# Edits to a minibinder against an Azospira protein

The target is the large polyvalent protein associated domain-containing protein from a species of Azospira, possibly a single domain of it.

Target sequence: MTAVSAESQFYEYANQLAGSASSVHHRWSEDRLTISFRKINDEGFDIEVSYDPISKELEIQTDRGCHDHFHAEKFESFPAALACVFGLVRDLLSRNMRIEETQANGKPRKWELQANINGKWVTESTTGLFIWNVFGSKSMAKYSNDALPPRERCHDA

Starting binder, 67 residues: DLRIFFFYHRRGGEITFYILIQIGNIFILIRIHRGKIKISVASEDDDDMDSDLRYLIRQYKRYEESQ

Backbone model:
């Protein structure tokens, strides 16, 4: 049995997603360890997915503050880790997920990654700056990529 | 020329605190998670920068541009 490199598996899974997302412009880094997906309009957000073969980490970053790590060794297999990460990317390319940005006096302070579960938006992670003075004017902006149909989720619990 | 920025990340009931310190072209990241402290140091041009540090420098630069 020939060992398939983790880099080759990352490339394969990323291209499968990119191929199914033909409406979304994507770009590969020269080393083929980073793929980016461009927002379709100003109401969306960019997504960057990378694999670091030294640390064995898969990473998702956005241009709207949200960011996550996935340690490959915590999964049953590397393909299981890839399926999880690119499944999340697929959801981020759909109306099923959004980023809610909180601004104070016109400056972004907090980003909440949210999933739509049974018609309600549930925050799954938050990234933010510490706010020393929170009494300033607040506003919120919502960003979503509506490029792929949402995956089916269990809605009838 | 010293700058200090504070960030947090919260997921699944867990919270991670970050202190980003800039001294000239050198960045120091203090990551505090579950009472454990991890320190990362890099210059702005380092290729082997810790992924959290790289991410936070990017967020810091976006914040600076908004001023």
């Amino acid at each position: 049995m020939t060992a398939v490199s983790a880099e080759s598996q990352f490339y394969e899974y990323a291209n499968q997603l990119a191929g199914s997302a033909s409406s979304v412009h994507h770009r590969w880094s020269e080393d083929r360890l980073t793929i980016s997906f461009r927002k379709i309009n100003d109401e969306g957000f960019d997504i960057e997915v990378s694999y670091d073969p030294i640390s064995k980490e898969l990473e998702i970053q956005t241009d709207r503050g949200c960011h996550d790590h996935f340690h490959a060794e915590k999964f049953e297999s590397f393909p299981a880790a890839l399926a999880c990460v690119f499944g999340l990317v697929r959801d981020l390319l759909s109306r099923n997920m959004r980023i809610e940005e909180t601004q104070a006096n016109g400056k972004p302070r907090k980003w909440e990654l949210q999933a739509n579960i049974n018609g309600k938006w549930v925050t799954e992670s938050t990234t933010g700056l510490f706010i020393w003075n929170v009494f300033g004017s607040k506003s919120m902006a919502k960003y979503s990529n509506d490029a792929l149909p949402p995956r089916e989720r269990c809605h009838d619990a | 020329d010293l700058r200090i920025f504070f960030f947090y990340h919260r997921r699944g009931g867990e919270i991670t605190f970050y202190i980003l310190i800039q001294i000239g072209n050198i960045f120091i990241l203090i990551r505090i998670h579950r009472g454990k402290i991890k320190i990362s140091v890099a210059s702005e041009d380092d290729d082997d920068m810790d992924s959290d540090l790289r991410y936070l420098i990017r967020q810091y630069k976006r914040y600076e541009e908004s001023q």

The site consists mostly of target strands. The binder's first strand pairs with one of them through backbone hydrogen bonds to target Thr126, Gly128 and Phe130, while its helix lies across target Gln61, Gly65 and His67. All structures and binding outcomes here are computed, and none is measured.

## The C-terminal tail and the adjoining helix

The Q67N variant is predicted to bind about as well as the starting design. Both glutamine and the shorter asparagine only graze target Lys107 from the binder's last position, so there seems little to gain or lose. The edit is not kept.

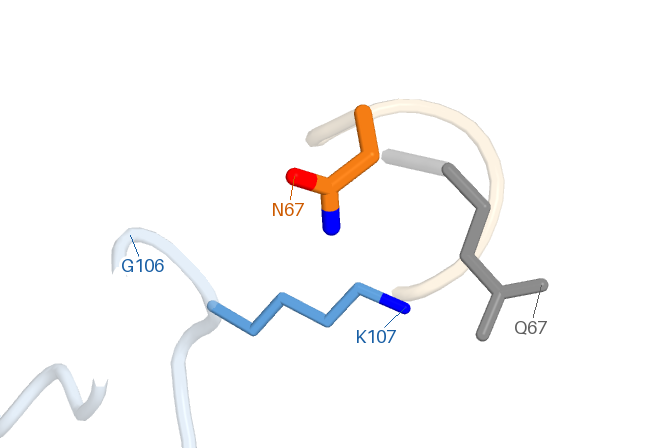
Q67N beside target Gly106 and Lys107, with the old side chain gray, the new one orange and target residues blue. In every panel, a dashed line is a polar contact in that particular model; the text follows the consensus of the predictions, so the two can differ.

With R10V+Q59L, predicted affinity improves, and this variant becomes the best design so far. Binder position 10 keeps its backbone hydrogen bond to target Thr126. In the helix, Gln59 only brushes target Thr62 and Gly65, whereas Leu59 rests against Gly65 and Trp111. This nonpolar contact is the likelier source of the gain, although the variant does not separate the edits.

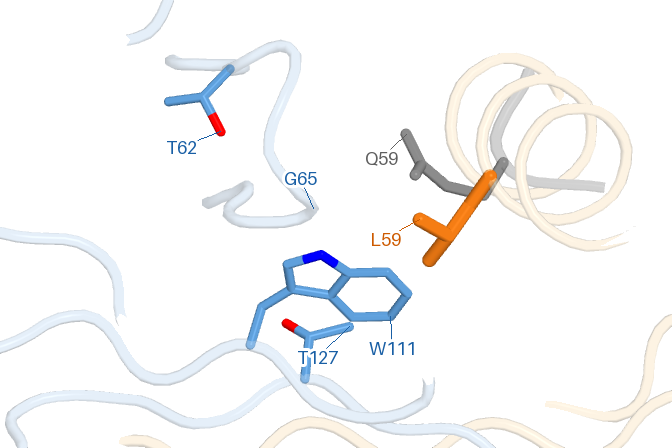
Q59L with target Thr62, Gly65, Trp111 and Thr127.

## The pairing strand

H9F gives predicted affinity level with the best design so far and is not kept. Binder His9 hydrogen-bonds to the backbone of target His67 and touches Thr127, while phenylalanine lies against target His67 and Ser125. The new packing may offset the lost bond.

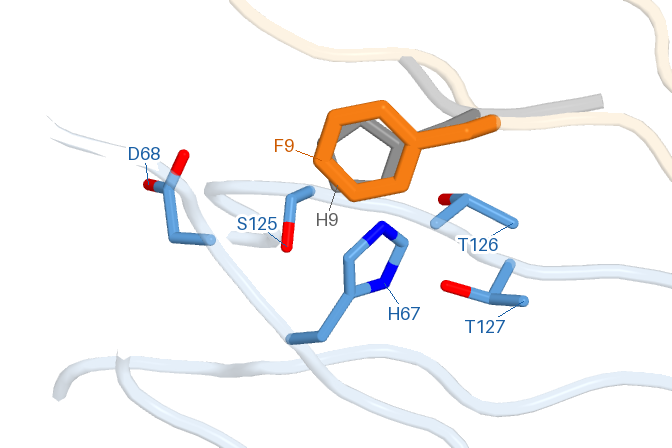
H9F with target His67, Ser125 and Thr127.

When F6L+Y8H is introduced, predicted binding weakens, and the pair is dropped. Binder Leu6 keeps the backbone bond and packing with target Phe130. Binder His8 stays paired with target Gly128 but loses the tyrosine's contacts with Thr126, Leu129 and Phe130. The smaller ring plausibly covers too little of the target strand, though either edit could contribute.

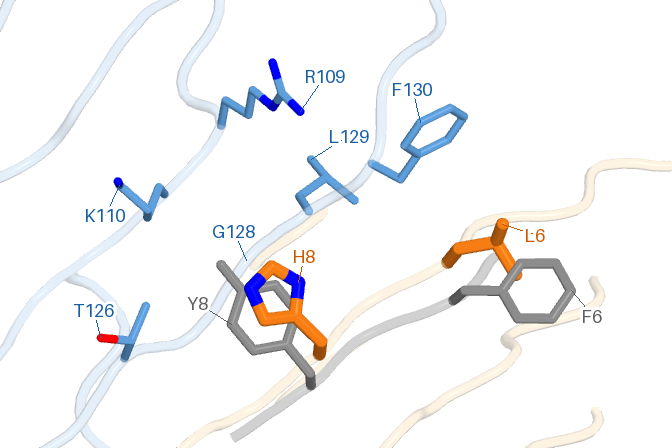
F6L+Y8H with target Thr126, Gly128, Leu129 and Phe130.

In terms of modelled binding, V10I is on par with the best design so far, so valine stays. Either residue bonds to target Thr126 through its backbone, which an extra side-chain carbon need not disturb. Neighbouring binder His9 shifts its hydrogen bonding from target His67 to Thr126 and Thr127 without evident effect.

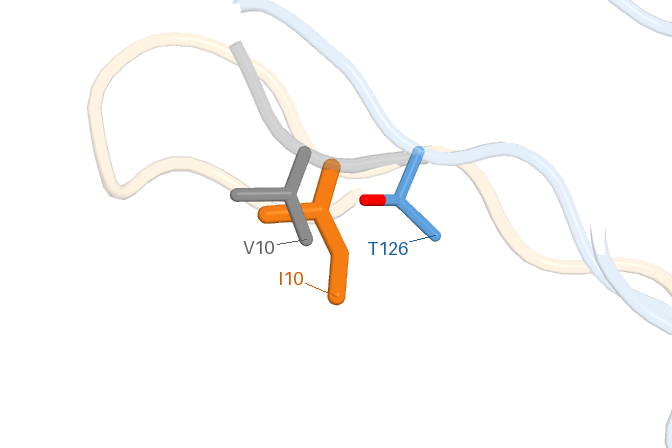
V10I beside target Thr126.

## The helix face and the neighbouring sheet

F17Y+R58V makes no clear difference to predicted complex formation and is not carried forward. On the binder's second strand, position 17 loses its contact with target Phe130, and in the helix, position 58 loses its salt bridge to target Glu48. Binder Tyr55 gains a hydrogen bond to target Thr127, so the lost contacts may be either minor or compensated.

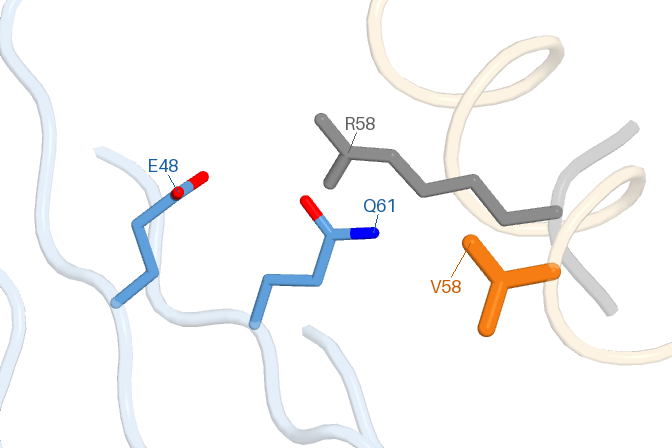
R58V with target Glu48 and Gln61.

For the L59Q variant, the predicted result is a loss of binding, and leucine is retained. Restoring glutamine gives up the packing against target Gly65 and Trp111 for glancing contacts with Thr62 and Gly65. Because binder Val10 remains, this isolates the value of Leu59 and suggests that the surface beside the target tryptophan suits a nonpolar side chain.

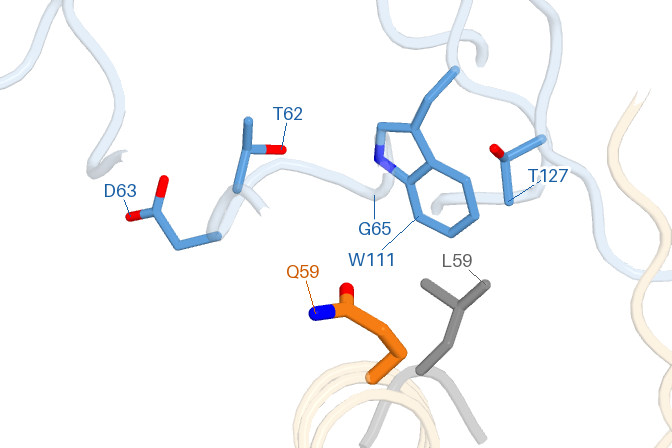
L59Q with target Thr62, Gly65 and Trp111.

With F6Y, predicted affinity is maintained, and the edit is not adopted. Binder Tyr6 makes the same backbone bond and packing contact with target Phe130 as phenylalanine does, so the hydroxyl appears to add nothing.

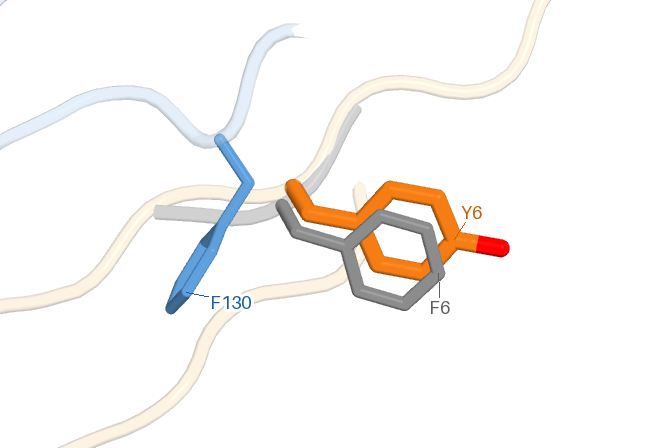
F6Y beside target Phe130.

R62N yields parity in predicted affinity and is set aside. Binder Arg62 leans on target Asp63 and hydrogen-bonds to its backbone, whereas the shorter asparagine hardly reaches it. This contact between the helix and a target loop seems to contribute little.

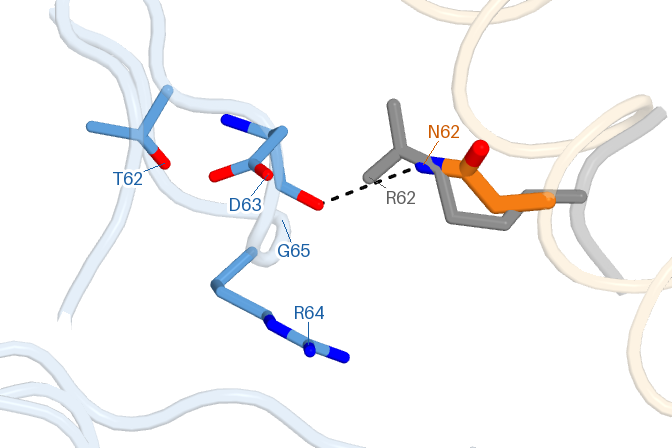
R62N with target Asp63 and Arg64.

When V10I+S66A is introduced, computed binding is essentially unchanged, and neither edit is kept. Binder Ile10 again preserves the backbone bond to target Thr126. In the tail, Ala66 settles against target Lys107, which serine only skims, but binder Gln67 loses its own contact with that lysine. The changes may cancel.

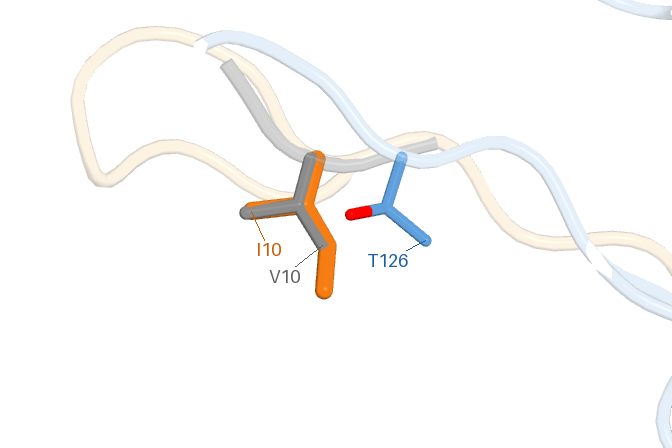
V10I next to target Thr126.

S51P is expected to leave the binder on par with the best design so far, and serine stays. Binder Ser51, early in the helix, hydrogen-bonds to target Glu59, while proline makes only faint contact with Glu59 and Gln61. Surface hydrogen bonds compete with water, which may explain why this one is dispensable.

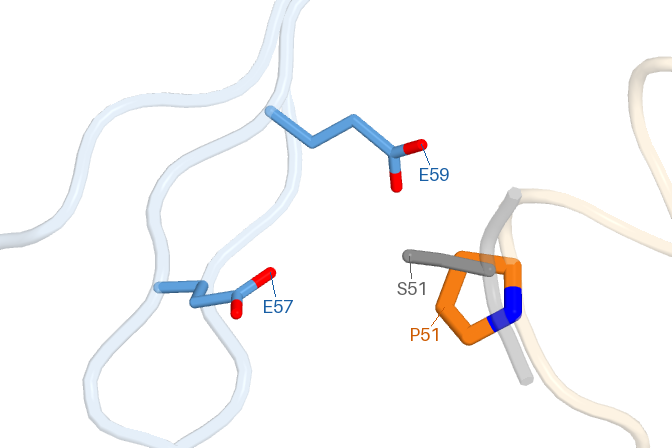
S51P with target Glu57 and Glu59.

R11Q+F17M has no clear consequence for predicted complex formation and is not retained. The salt bridge from binder Arg11 to target Asp68 becomes a hydrogen bond from glutamine, and contact with target Ser125 persists. Binder Met17 takes over the packing against target Phe130. Each replacement apparently does enough of the original residue's job.

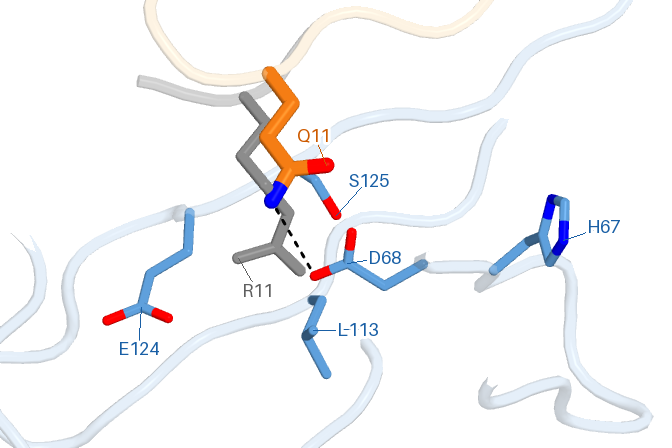
R11Q with target Asp68 and Ser125.

## The middle of the helix and the pairing strand

For the Y55F variant, the predicted result is a gain in binding, making it the best design so far. Binder Tyr55 lies over target Gln61, Gly65 and His67 and hydrogen-bonds to the Gly65 backbone. Phenylalanine gives up that bond but extends the packing to target Cys66, and binder Tyr63 gains a backbone hydrogen bond to target Lys107. The ring may seat better without a hydroxyl that must shed water and find a partner.

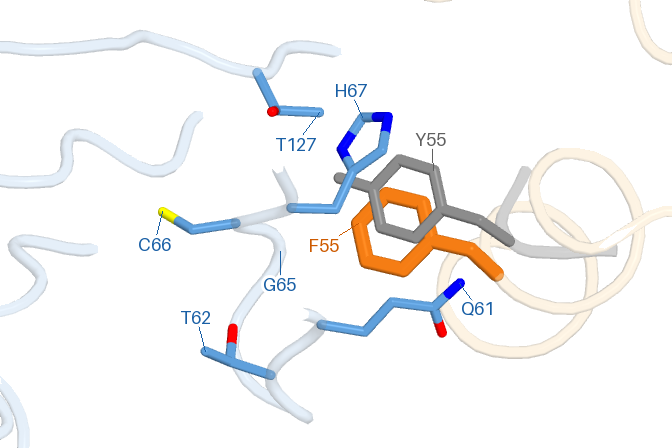
Y55F with target Gln61, Gly65, Cys66 and His67.

With Y8H alone, predicted affinity worsens, so tyrosine stays. Binder His8 adds a hydrogen bond to the backbone of target Gly128 and touches Phe130, but loses the packing against Thr126 and Leu129. The bond from binder Tyr63 to target Lys107 also disappears. Broad coverage of the target strand seems worth more than the added polar contact, and this edit could account for the earlier F6L+Y8H loss.

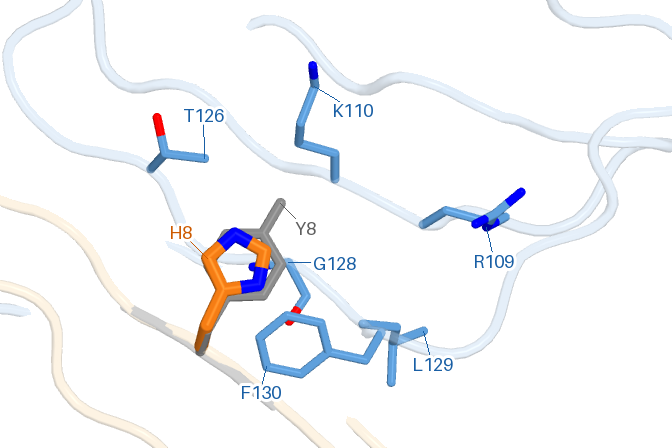
Y8H with target Thr126, Gly128, Leu129 and Phe130.

In modelled binding, L56Y is superior to the best design so far and is carried forward. Binder Leu56 has no stable contact with the target, whereas tyrosine reaches target His67 and Thr127 and hydrogen-bonds to the histidine. Binder Tyr18 loses its own bond to that histidine, so the benefit probably comes from the added packing or a better-placed bond.

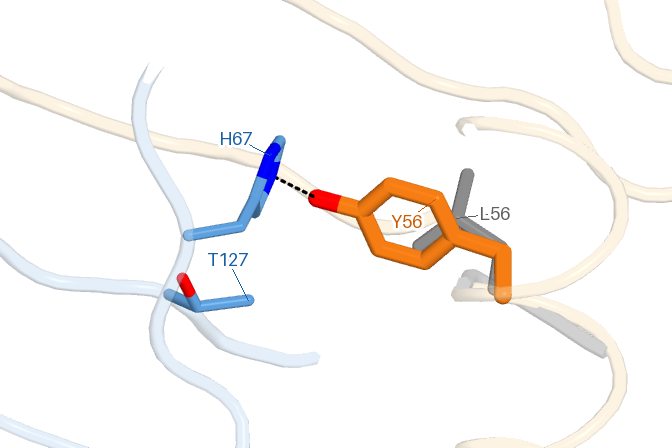
L56Y with target His67 and Thr127.

V10I, made on this new background, again gives parity in predicted affinity and is not kept. The backbone bond to target Thr126 is unchanged, and the larger side chain finds no new partner.

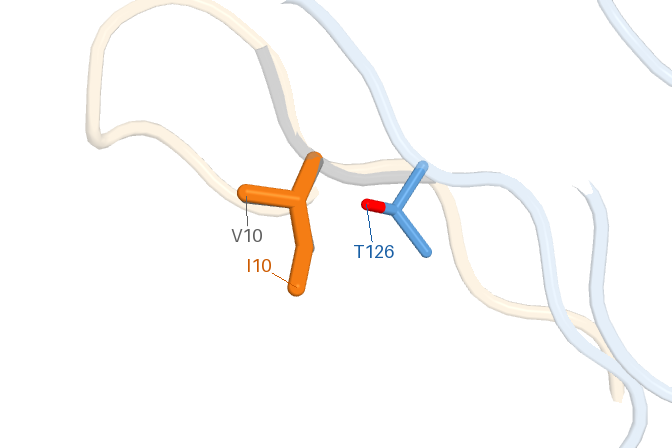
V10I and target Thr126.

## The interface as a whole

The best design overall carries R10V+Y55F+L56Y+Q59L. It is predicted to bind far better than the starting design, and its interface is modelled with confidence.

Final binder: DLRIFFFYHVRGGEITFYILIQIGNIFILIRIHRGKIKISVASEDDDDMDSDLRFYIRLYKRYEESQ

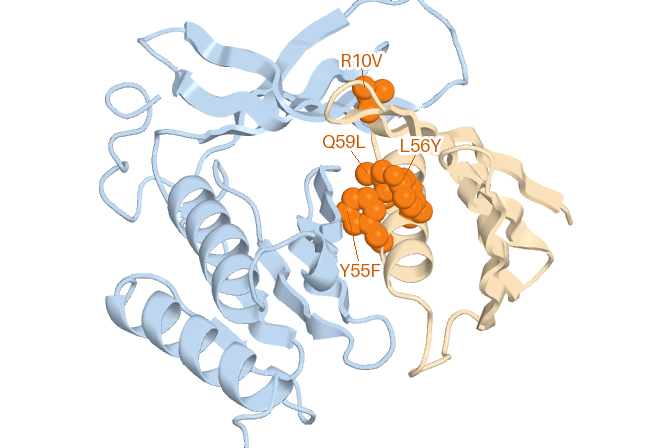
The final complex, with the target pale blue, the binder pale orange and the side chains that differ from the start as orange spheres.

The predictions favor a binder that pairs its strand with target Thr126, Gly128 and Phe130 through the backbone of positions 10, 8 and 6. Binder position 8 does better with tyrosine's broad ring than with histidine. Position 6 accepts phenylalanine or tyrosine, and position 10 valine or isoleucine.

On the binder's helix, the predictions favor side chains that add packing: Phe55 over target Gln61 and Gly65 to His67, Tyr56 against target His67 and Thr127, and Leu59 beside target Trp111. The polar contacts of binder positions 9, 11, 51, 58 and 62 appear more negotiable, and the tail edits bring no predicted gain. The choices to avoid are histidine at binder position 8, glutamine at 59 and, more tentatively, any trade of central packing for an extra hydrogen bond.